# A minibinder on the surface of tick MSS4

We start with a 63-residue minibinder that lays its first helix across the guanine nucleotide exchange factor MSS4 from ticks (Ixodoidea), with its second helix lending support.

Here is the target: MDTNKGAGERTVGNGDTTRETLVENGKNKVHIECKYCSSRILNAGMCQFVQTEYTLPALERDDSAQDPKDNVENVTDFWCVEDIYTFENIGFSNTVGKAKYLACADCDRGPVGWHSLETKKSFVALSRVRHL

Here is the starting design: ENFGEKKIVEVAPKLVSEVLRKIRIYYSFHGGKLFTRLSPTTLLITKEAAEILRNYGLAKIIN

This is the structural model for those sequences.
């Protein structure tokens, strides 16, 4: 009765290619830098890929938008960093609830991720940084 | 309070960039004041920051 255990790494070819390009043994295979000023945020091999859902303020939205709720983005793919001193360059916001937001320390753009005061882990959104 | 207590650390010249980078992260996370650079290789910083650098093997506390 085992009918279709297809070993299918299927369907998301770009997803598979993206993972193969960016992740090796669960860690970033490439360097990570700011999208705007190219400041190095993390070196290759220094963080773990994780999937966890978090809502971040939107990047660089038009603030003439009529509804503030449209200025957020739900993000699921992160580079997880367990020690804040692992970063090459990062800035932290003031505390918001049980978290701090992450931003580029050189150009102040962000948030590029978030830091949990509860777990002491930092999470950089894959969609908000450049990979080299 | 200990936040006011300062230490002098000595840093090998080749490690100064990394030390300055970690100190920047420390003060961004905790809030607070800039450190004082006493010479190209010595810094006056908070005791907690000095202990972090020492624990990473990046500096010696010399006071």
């Amino acid at each position: 009765m085992d009918t279709n255990k297809g070993a299918g790494e299927r369907t998301v070819g770009n997803g598979d290619t993206t993972r193969e390009t960016l992740v090796e043994n669960g860690k970033n295979k490439v360097h990570i830098e700011c999208k705007y000023c190219s400041s190095r945020i993390l070196n290759a091999g220094m963080c773990q890929f994780v999937q966890t859902e978090y809502t971040l303020p939107a990047l660089e939205r038009d603030d003439s938008a009529q509804d503030p709720k449209d200025n957020v983005e739900n993000v699921t793919d992160f580079w997880c960093v367990e020690d804040i001193y692992t970063f090459e360059n990062i800035g932290f916001s003031n505390t918001v609830g049980k978290a701090k937001y992450l931003a580029c320390a050189d150009c102040d753009r962000g948030p590029v991720g978030w830091h949990s005061l509860e777990t002491k882990k930092s999470f950089v959104a894959l969609s908000r940084v450049r990979h080299l | 309070e200990n936040f006011g207590e300062k230490k002098i650390v000595e840093v090998a010249p080749k490690l100064v960039s990394e030390v300055l980078r970690k100190i920047r992260i420390y003060y961004s996370f905790h809030g607070g004041k800039l450190f004082t650079r006493l010479s190209p290789t010595t810094l006056l910083i908070t005791k907690e920051a000095a202990e972090i650098l020492r624990n990473y093997g990046l500096a010696k506390i010399i006071n």

All the structures and changes in binding I describe are computed, not measured.

On helix 1, I25 rests against the target's I84, Y85 and F87, while F29 sits among the target's I84, F92, K100 and H115. The binder's K22 and Y26 also meet Y85, as do I52 and Y56 from helix 2. Binder R21 and R24 form salt bridges with target E88 and D106, respectively.

Every swap is in the binder, and we compare each mutant with the parent, meaning the best design so far.

## The contact faces of the helices

With L15Y, F29L and Y56K in place, the binder is predicted to bind far worse. L15 has no lasting target contact, but the other swaps remove interface rings, including the tyrosine that hydrogen-bonds to target D83. The mutant has no reliable pose, and we cannot divide the blame.

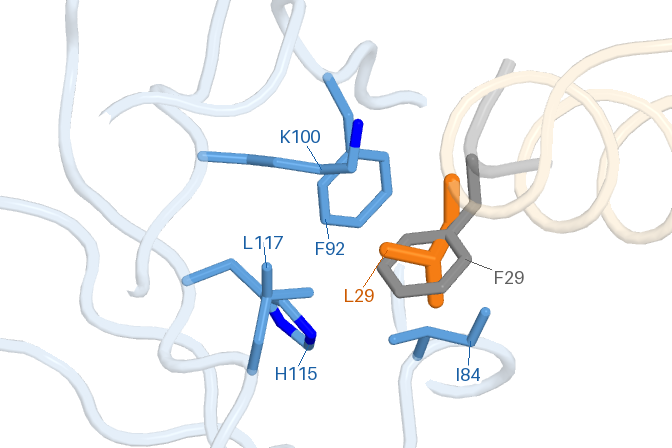
F29L is shown with the old side chain gray, the new one orange, and target I84, F92, K100, H115 and L117 blue. Dashes in these pictures mark polar contacts in a single prediction; only those that persist from model to model count as bonds in the text.

Next come R21H, Y26W and I52V, and the computed call is weaker binding than the parent's. Histidine is shorter than arginine and mostly neutral, so it may lose the bridge to target E88, while the other swaps reshape the surface meeting target Y85. Without a dependable pose, that remains inference.

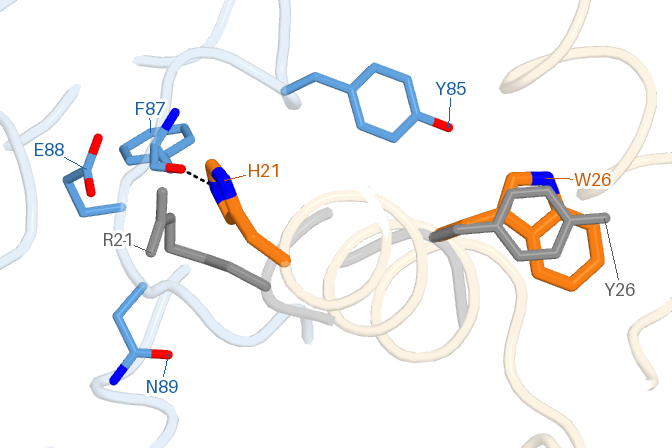
R21H and Y26W appear beside target Y85, F87, E88 and N89.

For F29E with Y56K, predicted binding is far lower. Glutamate brings a charge where a ring lay against target I84 and F92, which could be costly. But the mutant's placement is uncertain, and neither swap is isolated.

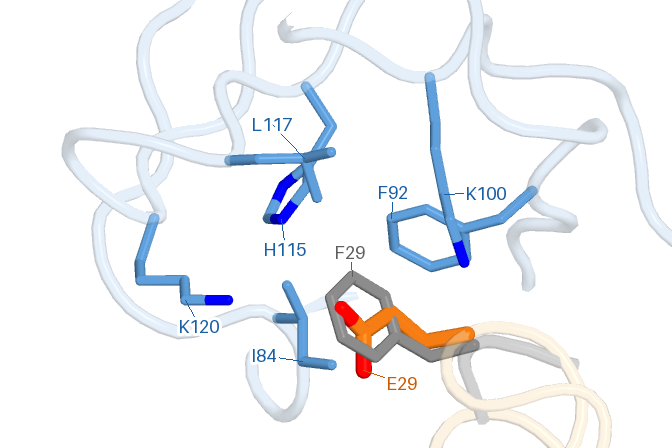
F29E is drawn with target residues including I84, F92, K100 and H115.

With F29L alone, the binder is expected to bind worse, so this position matters in itself. We get no trustworthy pose, but leucine is still hydrophobic, which suggests that the size and flat shape of phenylalanine count too.

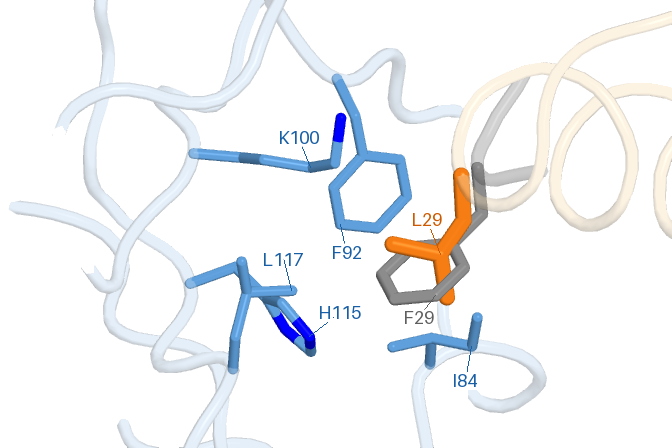
F29L sits among target I84, F92, K100, H115 and L117.

## The periphery and the contact with target D83

Now take G32L and T46P: the computed call is greatly improved binding, and this mutant becomes the parent. Neither the loop position, 32, nor the strand position, 46, holds a steady target contact before or after, so contacts do not explain the gain. Both swaps restrict backbone freedom, and either might influence the binder's own shape.

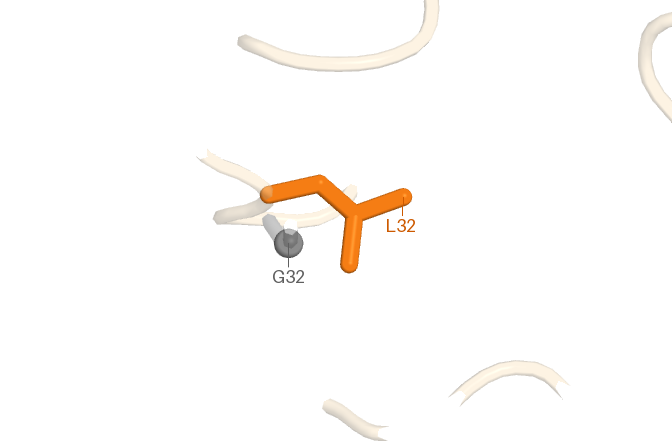
G32L is shown with no target residue near enough to draw.

For L15N, Y27L and Y56K, predicted binding is about steady, and we keep the parent. Positions 15 and 27 stay out of regular contact. K56 trades tyrosine's hydrogen bond to target D83 for a salt bridge and still leans on target Y85. The swaps could each be neutral, or their effects could cancel.

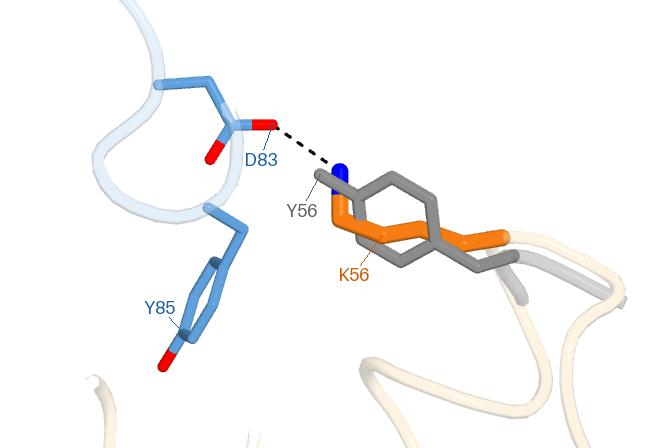
Y56K appears with target D83 and Y85.

## The middle of helix 1

With R21A, R24G and I25M in place, the binder is predicted to bind far worse. The arginines that pair with target E88 and D106 are gone, glycine may loosen the helix, and flexible methionine replaces a branched side chain in a hydrophobic patch. Any of these could contribute, and no clear pose emerges.

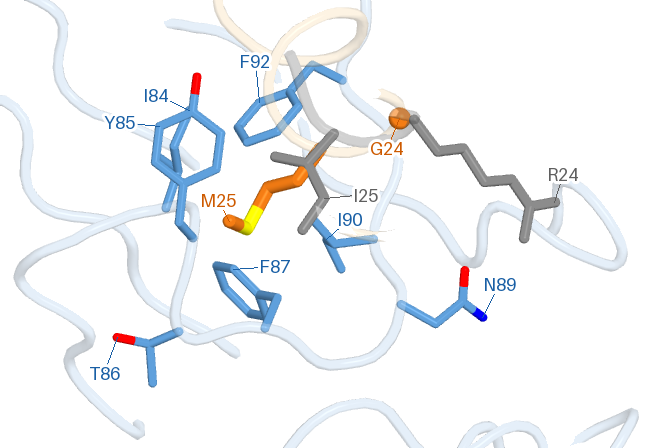
I25M and R24G are laid onto the parent's pose, near target residues including I84, Y85, F87 and N89.

The swaps E1Q, Y26F and L34E improve computed binding, and we carry all three forward. F26 lies against target Y85 as the tyrosine did, while loop positions 1 and 34 have no persistent target contact in either form. The contacts leave the gain unexplained.

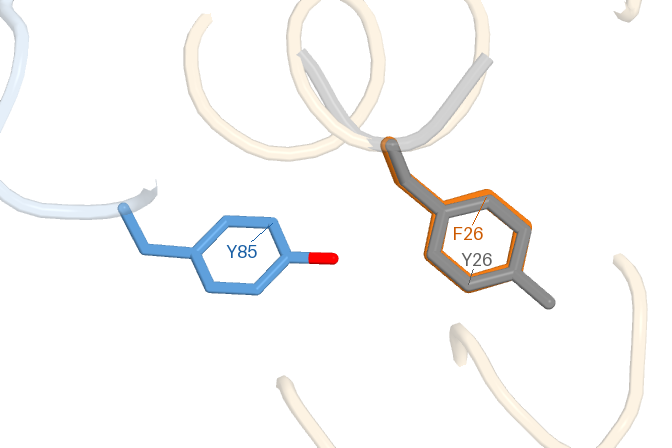
Y26F is shown next to target Y85.

For R24T, I25F and F26V, predicted binding is far lower, with no settled pose. Threonine cannot keep the salt bridge to target D106, and valine offers target Y85 less surface. Phenylalanine may also crowd the space isoleucine occupies, though we cannot separate these effects.

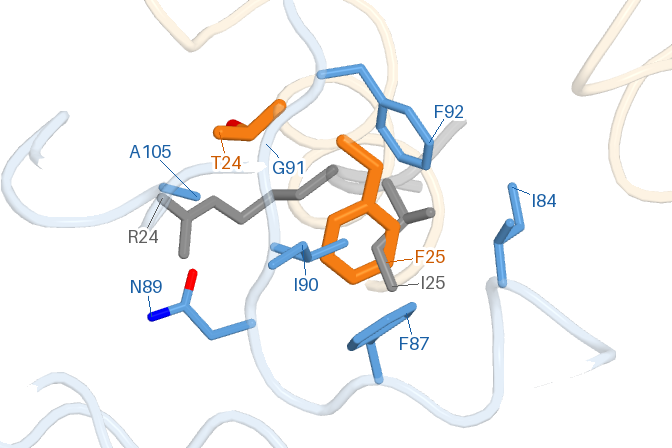
I25F and R24T appear with target residues including I84, F87, N89 and A105.

With I25F, S28M and Y56N, the binder is expected to bind far worse, and it cannot be placed with confidence. Besides adding bulk at 25, we remove the serine that hydrogen-bonds to the backbone of target F92, and a ring that meets target Y85. Again, several causes are possible.

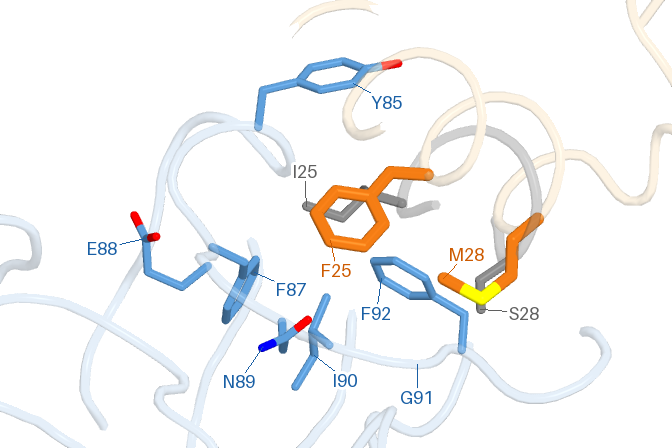
I25F and S28M are drawn near target residues including Y85, F87, I90 and F92.

Now we reverse one earlier swap with F26Y. The computed call is essentially unchanged, so the parent keeps F26. Both rings rest on target Y85, and the hydroxyl seems to matter little. That cautions us against crediting Y26F for the gain it shared with E1Q and L34E.

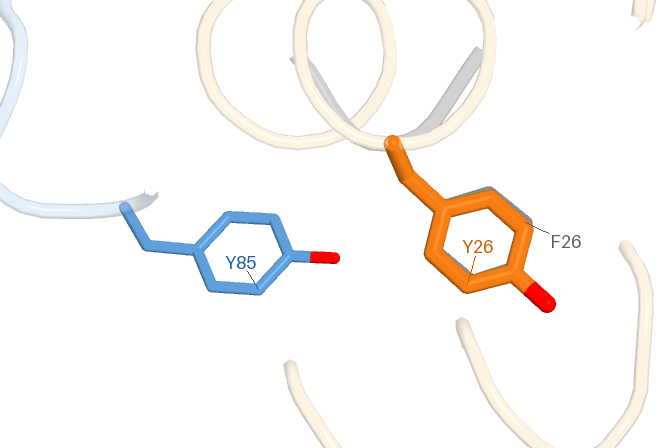
F26Y is shown beside target Y85.

For F29A, predicted binding is lower. In the parent, F29 touches target I84, F92, K100 and H115, and its backbone hydrogen-bonds to K100. Alanine keeps only the F92 contact. Binder I25 picks up target I90, but apparently that cannot make up for the missing ring.

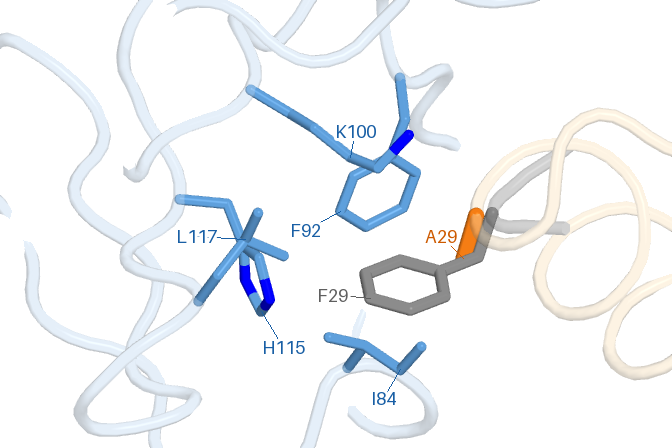
F29A appears among target I84, F92, K100, H115 and L117.

With I25W in place, the binder is predicted to bind far worse. Here a single swap is responsible. We have no reliable pose to inspect, but tryptophan is probably too large for isoleucine's place against target I84, Y85 and F87. That reading also fits both mutants containing I25F.

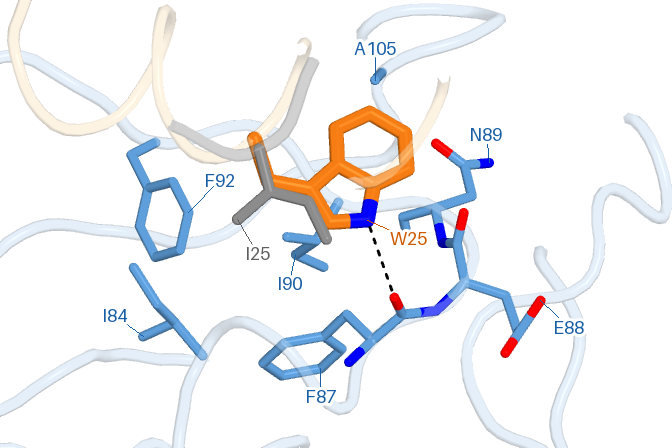
I25W is drawn with target residues including I84, F87, I90 and F92.

## Helix 2 and its neighbours on helix 1

Take Y56K on its own: computed binding improves, and this becomes the parent. The hydrogen bond to target D83 gives way to a salt bridge, and contact with target Y85 remains. Binder R21 no longer nestles against target E88, though their charges still pair.

Lysine plausibly suits this spot because it offers a positive tip to the acid and a hydrocarbon stem to the ring. Notice that we previously saw it only alongside other swaps and in other parents, either of which may have hidden a benefit.

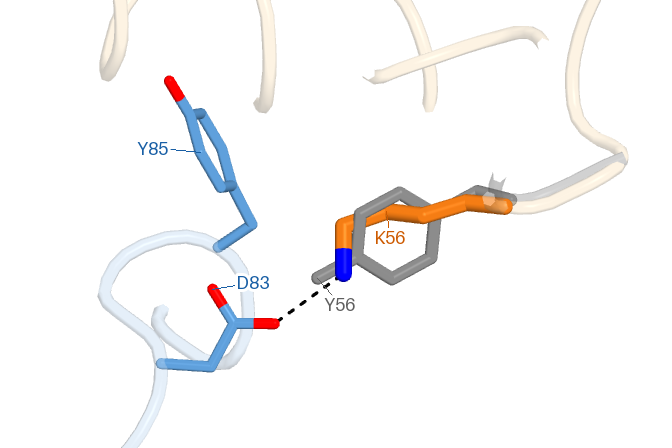
Y56K is shown alongside target D83 and Y85.

For K22T, F26L and F29L, predicted binding is far lower. T22 and L26 still touch target Y85, but the hydrogen bond from K22 to its backbone disappears. L29 keeps target F92 and K100 while losing I84 and H115. Binder R21 gains hydrogen bonds to the backbone of target Y85 and F87 and settles against E88 again, evidently without making up the difference.

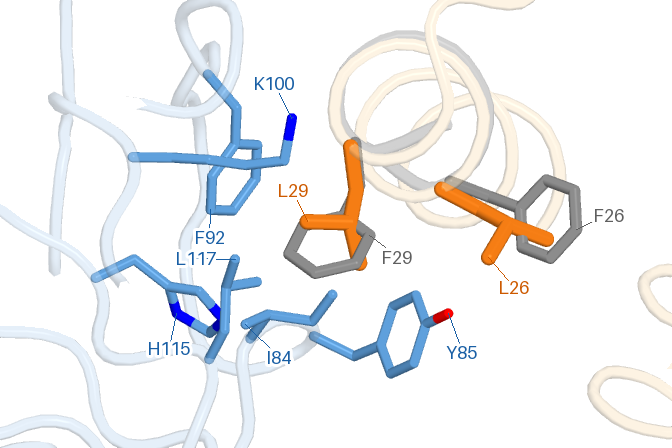
F29L and F26L appear with target I84, Y85, F92, K100, H115 and L117.

With R24H, F29L and I52G, the binder is expected to bind worse. The parent's R24 bridges to target D106, hydrogen-bonds to N89 and the A105 backbone, and lies against A105; histidine sustains none of this. G52 only grazes target Y85. Elsewhere, binder I25 exchanges target Y85 for I90, and binder K22 gains bonds to target E88 and the F87 backbone. Here L29 touches the same residues as phenylalanine, so the losses at 24 and 52 may contribute, although neither is isolated.

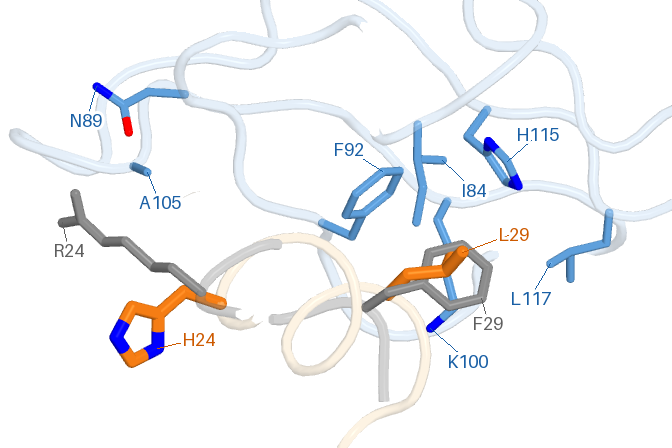
F29L and R24H are drawn with target residues including I84, N89, F92, K100 and A105.

## The whole interface

The best design overall carries E1Q, Y26F, G32L, L34E, T46P and Y56K. It is predicted to bind far better than the start, with a confidently modelled interface.

Here is its sequence: QNFGEKKIVEVAPKLVSEVLRKIRIFYSFHGLKEFTRLSPTTLLIPKEAAEILRNKGLAKIIN

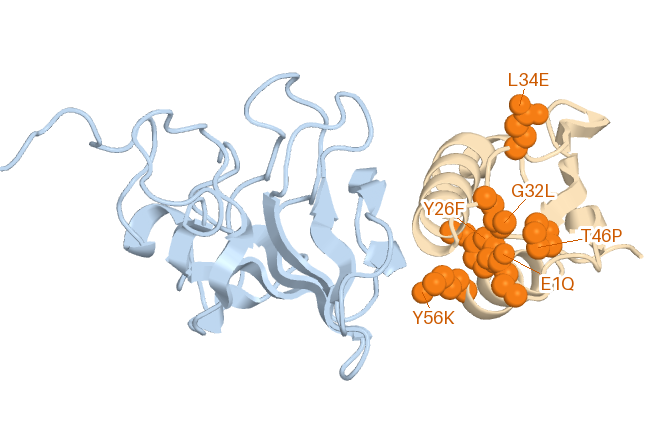
The whole complex shows the target in pale blue and the binder in pale orange, with side chains that differ from the start as orange spheres.

So what does this target want? At the centre, the predictions favor a binder with a compact, branched hydrophobe at 25 and a phenylalanine ring at 29. Beside target Y85, they accept either phenylalanine or tyrosine at binder position 26, and they prefer lysine to tyrosine at 56, where it also reaches target D83.

Around that centre, the favored design keeps R21 and R24 for the target's acids, K22 and S28 for hydrogen bonds to its backbone, and I52 against its Y85. The evidence here is softer, because these positions change only in combination. The predictions also favor L32 and P46 as a pair, away from the contacts.

What they disfavor is a bulky ring at 25, a smaller side chain at 29, and combinations that strip away the polar contacts of helix 1.